Client: The target is a zinc finger ZPR1-type domain-containing protein from a Candidatus Bathyarchaeota archaeon, possibly just one domain of it: MIKADEPGKYLAIKGLKKILVKAKHIIYFCVFPSRGGLSLAESAGEASLGLCPLCRRGDLRLSHAEEDLPGYGRVLLLTYKCEACGYKANDLIPLESRQPASYKAKIESVEDLKVKVVRASSGFIEIPELGVEIKPGPASEGYITNVEGLLVRIEEAASTLKGEGEAKGNLKAFLERLERAMRGDEAFTVIVKDPFGSSALLSEAPGKVEKQLLSREEAERLRRELVGVALEYR

The starting binder is a nanobody, numbered sequentially along its chain: QVQLVESGGGLVQPRGSLRLSCAASGFTFGIILESWYRQAPGKEREMVSTIVEIFNRTNYSDSVKGRFTISRDNAKNTVYLHMNSLKPEDTAVYYCNAYAMGRNPWGQGTQVTVSS

Modelled complex:
């Protein structure tokens, strides 16, 4: 098993075992920017949060915007930035109650790669055919992207891994499979689950996204995983 | 360690009032957003109110607007939910949630029961 050396969300890939993946700066809602994917923010602002927690010398700035995301609802988008060290992080927080749910979309073409992925920090993502799991970690971030952007994020995380012998061969095979998937040459399923309902898949294509409410038992189980992860992080 | 502790729940008569408290401790970074959620028997957890103190912003679900008020005491690092005109429908376990950079913990909850 190859483990990432920083806290963050977990990415598990079959043949590479459990990998702790740093949820870096990639906010894929900018894959919507020709229009922004959204209307312009109706409420925006910026404030200082004090000293940057990474460099301890710069001012940590918090930018925010409120968006009404079609098919989802109102959301508060957050960007943290420190000009002194270049730190940047993003998150999203729903501003309306949402029910715990599971979303599934079968990706069978390049067009299906446009299915939108809204992931809150509580979101669990699976791609069974590729052997991929993304679970919330202690420094989990929210983001808005599409399936293509999700695959790019997975590719980038996997490409930073190093392995010897069999693990190196498995990594190469995985990356080749990802490339085929991005070309539309390989079908796969994206499953997003969120015990607070903060995450979703969205598509304008009728029937492309299946939504099912999570049972009380399933939601509680996922919530327990979030608590356990928080207690482990130090 | 990061910790949220709710208090102030109890049994109250309809049209009564109650104040919930959520005391926060152990946060390395400042808290950006605090929320109250509730979970009634047989229902899923739902958002009741949020406060983003640094932007002077509060938000309320439609079911509690005009009856509930969220506020924050920065000196005590505590958020409050002042609940007025309580109804039997408000019966639930109320949970505090805080969002700080890198942390999004939940409290263990406090029971509010409004007699019918």
């Amino acid at each position: 098993m190859i483990k990432a050396d920083e806290p963050g969300k977990y990415l598990a890939i079959k043949g590479l075992k459990k990998i702790l993946v740093k949820a870096k700066h990639i906010i894929y809602f900018c894959v919507f920017p020709s229009r922004g994917g959204l209307s312009l923010a109706e409420s925006a602002g910026e404030a200082s949060l004090g000293l940057c927690p990474l460099c301890r010398r710069g001012d940590l700035r918090l930018s925010h915007a409120e968006e009404d995301l079609p098919g989802y609802g109102r959301v508060l988008l957050l960007t943290y930035k420190c000009e002194a060290c270049g730190y940047k992080a993003n998150d999203l927080i729903p501003l309306e109650s949402r029910q715990p749910a599971s979303y599934k979309a079968k990706i069978e073409s390049v067009e299906d790669l446009k299915v939108k992925v809204v992931r809150a920090s509580s979101g669990f993502i699976e791609i069974p055919e590729l052997g991929v799991e993304i679970k919330p970690g202690p420094a989990s971030e929210g983001y808005i992207t599409n399936v293509e952007g999700l695959l790019v994020r997975i590719e980038e995380a996997a490409s930073t891994l190093k392995g010897e012998g069999e693990a190196k061969g498995n990594l190469k095979a995985f990356l080749e499979r990802l490339e085929r998937a991005m070309r539309g040459d390989e079908a796969f399923t994206v499953i997003v689950k969120d015990p607070f309902g903060s995450s979703a898949l969205l598509s304008e294509a009728p029937g492309k996204v299946e939504k099912q409410l999570l049972s009380r038992e399933e939601a509680e189980r996922l919530r327990r995983e979030l608590v356990g992860v928080a207690l482990e992080y130090r | 360690q990061v910790q949220l502790v709710e208090s102030g729940g109890g049994l109250v008569q309809p049209r009564g009032s109650l104040r919930l408290s959520c005391a926060a401790s152990g946060f390395t970074f400042g808290i950006i957003l605090e929320s109250w959620y509730r979970q009634a028997p047989g229902k899923e957890r739902e958002m009741v109110s949020t406060i983003v103190e640094i932007f002077n912003r509060t938000n309320y679900s439609d079911s509690v607007k005009g009856r509930f008020t969220i506020s924050r005491d920065n000196a005590k690092n505590t958020v409050y939910l002042h609940m007025n005109s309580l109804k039997p429908e408000d019966t639930a376990v109320y949970y505090c949630n805080a969002y700080a950079m890198g942390r999004n913990p939940w409290g263990q909850g406090t029971q509010v029961t409004v007699s019918s």

Where does it sit?

Consultant: On target strands bearing the hydrophobic L49, L62, Y80 and I93, with loop residues P53 and F196 also involved. Binder F29 meets target P53, I32 lies against L49, L62 and Y80, and both L33 and Y99 touch I93. All structures and changes in binding here are computed predictions, not laboratory measurements.

Client: What happens with F29M+Y99Q, in CDR1 and CDR3?

Consultant: Predicted affinity falls sharply. The binder gives up the rings resting on target P53 and I93, and the variant finds no reliable pose. Lost packing is a plausible cause, but the two mutations cannot be separated.

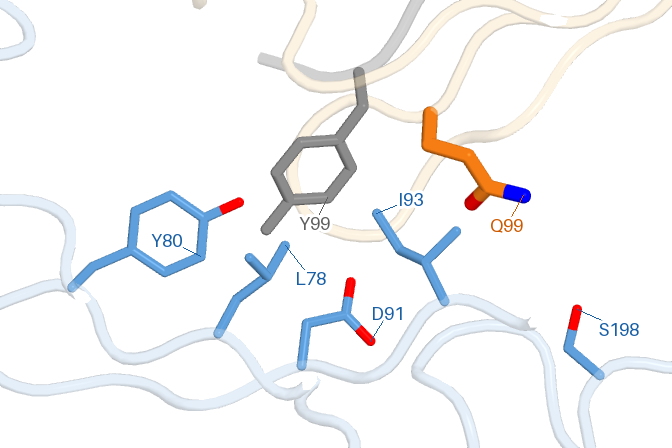
Y99Q near target Y80, D91 and I93, with the old side chain gray, the new one orange and target residues blue. Dashes in these pictures mark polar contacts in a single prediction; the text goes by what most predictions agree on, which may be fewer bonds.

Client: And Y99P+M101F, both in CDR3?

Consultant: The calculation strongly disfavors it. Originally, binder Y99 touches target I93 and M101 touches Y80 and Y87; the variant's placement is too uncertain to assign contacts. Proline removes an aromatic ring and restricts the backbone, though either mutation could be responsible.

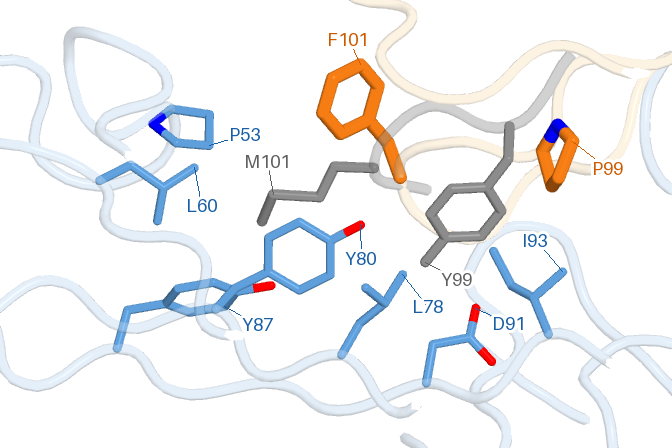
M101F and Y99P laid onto the earlier design's pose, near target Y80, Y87 and I93.

Client: What about F29L+L33K in CDR1?

Consultant: It underperforms badly in silico. The side chains that met target P53 and I93 become smaller and charged, respectively, and no dependable binding mode emerges.

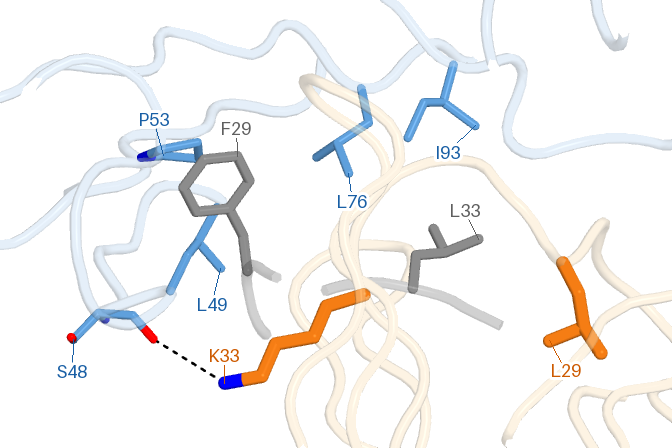
L33K and F29L near target L49, P53 and I93.

Client: And F29L alone?

Consultant: The modelled interaction gets much weaker, again without a trustworthy pose. The starting design seems to depend on its phenylalanine against target P53. F29L therefore suffices to explain the previous result, leaving L33K's effect open.

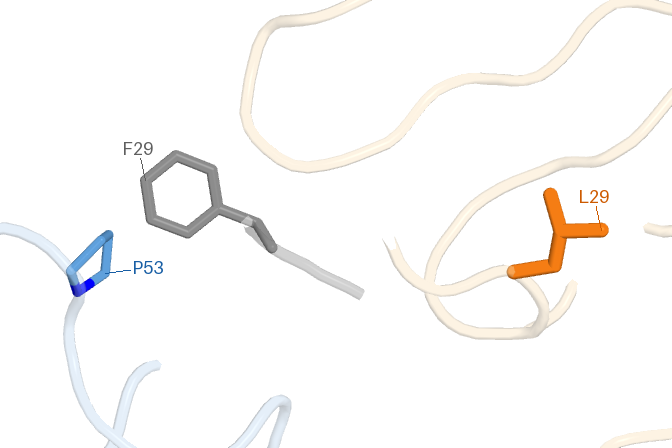
F29L laid onto the earlier design's pose, beside target P53.

Client: What does G30K do next door?

Consultant: Predicted affinity rises, and this variant becomes the current lead. The glycine has no consistent target contact, and the lysine only grazes target L49. That explains little, although replacing a flexible glycine may steady CDR1.

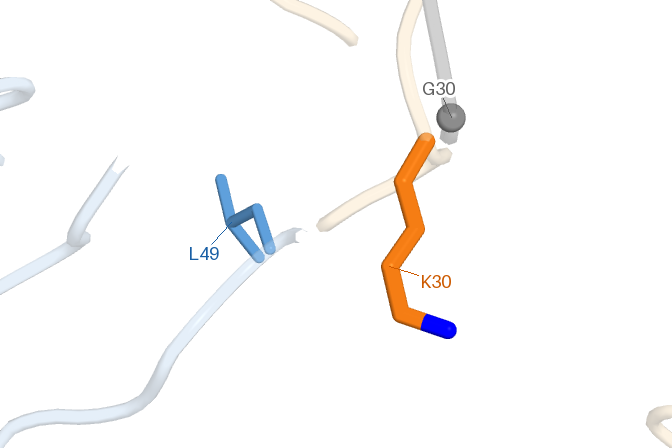
G30K beside target L49.

Client: On that background, how does F29L+R57Y+M101F fare?

Consultant: It outperforms the current lead in silico, and all three mutations carry forward. Binder L29 reaches target L49 and G50 as well as P53, while K30 gains a backbone-to-backbone hydrogen bond with L49. Binder F101 keeps target Y80 and Y87 and adds P53, L54 and L60, a hydrophobic patch suited to a ring.

In CDR2, R57Y trades a salt bridge to target E66 for packing against L95, and removes a positive charge near target R74. No single mutation can take the credit, but F29L is evidently acceptable in this new context.

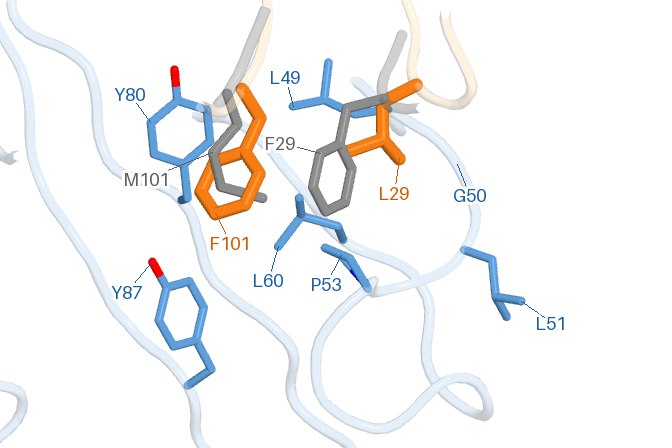
M101F and F29L near target L49, G50, P53, L60, Y80 and Y87.

Client: What comes of L29R+F101D+N104A?

Consultant: Predicted affinity drops steeply. Binder R29 barely reaches target P53, D101 loses the whole hydrophobic patch, and position 104 only brushes target F196 before and after. The nanobody shifts, making new contacts around target F196, R223 and V227 but losing K30's backbone hydrogen bond and I32's contact with target Y80. Charges probably fit poorly where those two hydrophobic side chains sat.

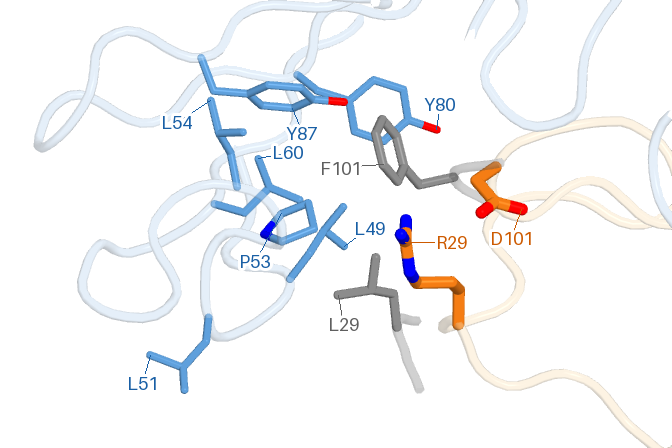
F101D and L29R near target L49, P53, L60, Y80 and Y87.

Client: How about Y99W?

Consultant: The modelled interaction is essentially unchanged, so the current lead stays. There, binder Y99 lies against target L78 and I93 and hydrogen-bonds to Y80 and D91. Tryptophan keeps only the I93 contact, which suggests that a large ring can serve without those hydrogen bonds.

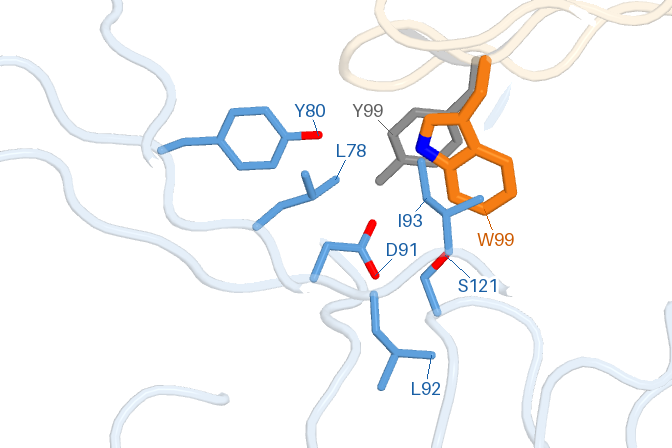
Y99W near target L78, Y80, D91 and I93.

Client: And Y99T+R103L?

Consultant: This pair is disfavored by the calculation. Threonine only skims target Y80, losing the tyrosine's packing and both hydrogen bonds. Binder R103 has just glancing contact with target M1 and A230, and leucine has none that persists. The shortened side chain at 99 is the likelier cause, though it is not isolated.

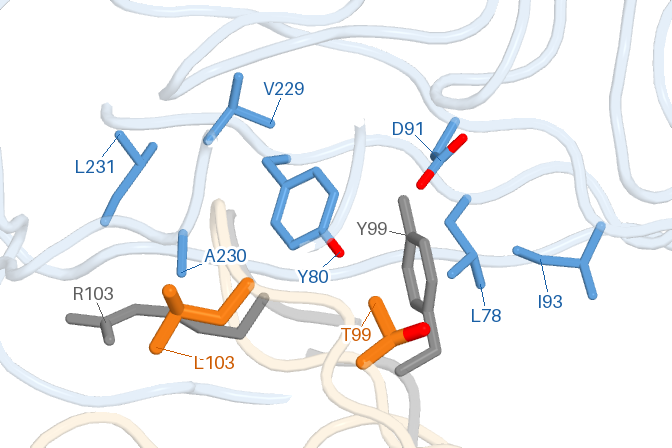
Y99T and R103L near target Y80, D91, I93 and A230.

Client: What about G102F+N104Y, further along CDR3?

Consultant: The modelled interaction gets stronger, making this the current lead. Both old residues hardly touch the target. Now binder F102 rests against target Y80, A89, D91, S121, A139 and S140, while Y104 hydrogen-bonds to S121 and packs against F196. The pose moves, and binder Y57 gains a hydrogen bond to the backbone of target L95. Together, the rings appear to cover surface the smaller residues left unused.

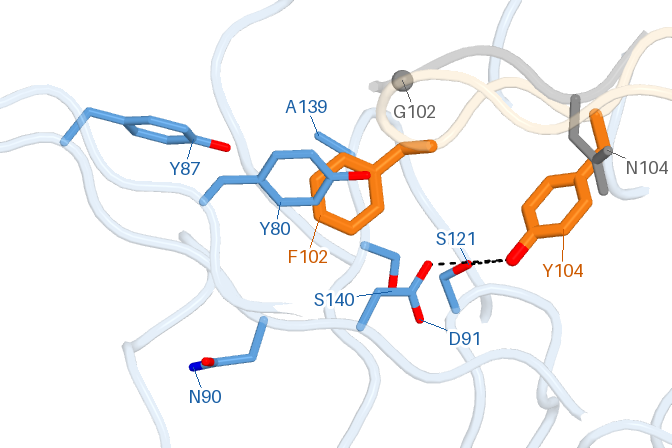
G102F and N104Y near target Y80, D91, S121, A139 and S140.

Client: What does L33K+V52I do, in CDR1 and CDR2?

Consultant: Predicted affinity rises substantially, and both mutations join the current lead. Binder V52 only grazes target L76 and L95, whereas the longer isoleucine settles against L76 and I93. Binder K33 keeps leucine's contact with I93, presumably through its hydrocarbon stem.

Elsewhere, binder Y37 and N97 gain contact with target F196, and E44 with R216, while binder N59 loses a hydrogen bond to L95's backbone and Y99 leaves L78. Snugger packing may help, but the gain belongs to the pair.

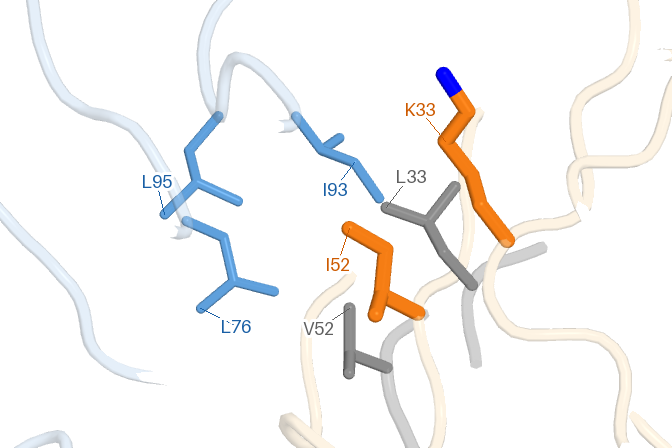
V52I and L33K near target L76, I93 and L95.

Client: And K33R+F101M?

Consultant: The calculation shows no real preference, so neither is kept. Arginine touches target I93 as lysine does, and methionine covers the same P53, L60, Y80 and Y87 as phenylalanine. Binder Y99 also regains target L78. Similar chemistry seems to do a similar job at both positions.

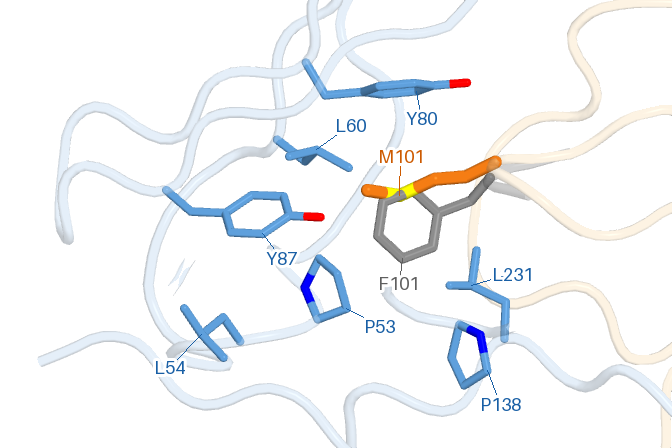
F101M near target P53, L60, Y80 and Y87.

Client: How does N59F+F101L compare?

Consultant: Predicted affinity holds about level, and the current lead stands. In CDR2, F59 packs against target L95 and E96, which asparagine only brushes. Binder L101 retains target P53 and Y80 but loses L60 and Y87. Nearby in CDR2, Y57 swaps its hydrogen bond from target L95 to E66, and F55 moves from target L76 to L62. Gains and losses may cancel.

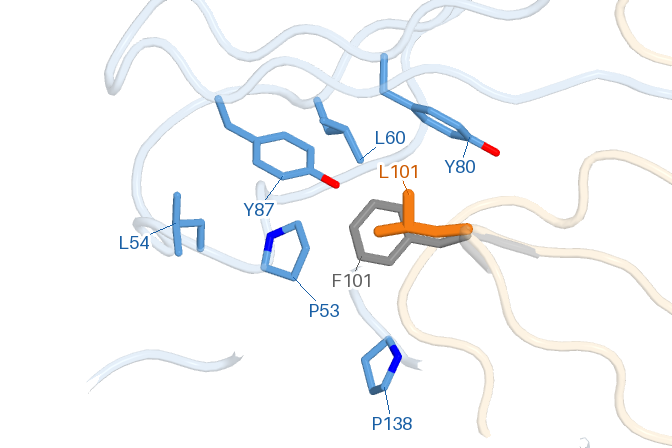
F101L near target P53, L60, Y80 and Y87.

Client: What about Y99P+F101M?

Consultant: It underperforms the current lead by a wide margin in silico. Proline loses the hydrogen bonds to target Y80 and D91 and the packing on I93. Binder M101 keeps target L60, Y80 and Y87 but loses P53, and F102 slides toward P53, away from Y80, A89 and D91. Since F101M is tolerated alongside K33R, proline is the probable cause, perhaps by distorting CDR3.

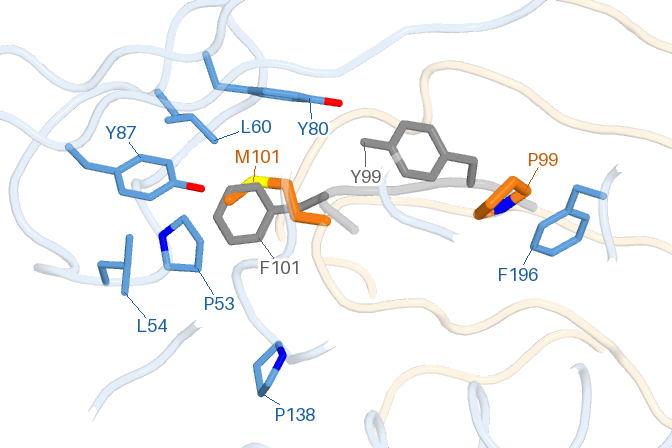
F101M and Y99P near target P53, L60, Y80 and Y87.

Client: Which design comes out best overall?

Consultant: The one carrying F29L+G30K+L33K+V52I+R57Y+M101F+G102F+N104Y. Its modelled interaction is far stronger than the starting design's, and its interface is predicted with confidence.

Its sequence is: QVQLVESGGGLVQPRGSLRLSCAASGFTLKIIKESWYRQAPGKEREMVSTIIEIFNYTNYSDSVKGRFTISRDNAKNTVYLHMNSLKPEDTAVYYCNAYAFFRYPWGQGTQVTVSS

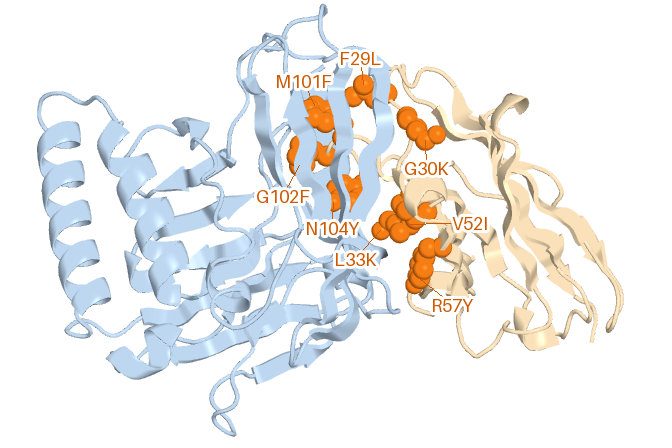
The final complex, with the target pale blue, the binder pale orange and side chains that differ from the start as orange spheres.

Client: So what does this target want from a binder?

Consultant: The predictions favor broad hydrophobic coverage, much of it from CDR3. Binder position 99 suits a large aromatic against target I93, either tyrosine or tryptophan. Position 101 suits a hydrophobic side chain near target P53 and Y80, with phenylalanine, methionine and leucine all appearing in comparable variants. Rings at 102 and 104 are favored together, extending coverage to target S121 and F196.

In CDR1, the favored arrangement has hydrophobic residues at 29 and 32 around target L49, with K30 making a backbone hydrogen bond to it. Lysine or arginine at 33 and isoleucine at 52 cover target I93, and tyrosine at 57 meets L95.

The calculations argue against proline or smaller polar residues at 99 and against charges at 29 and 101, though those all come from combined mutations. They also warn against shrinking F29 on its own: leucine is accepted there only with other changes supporting the interface.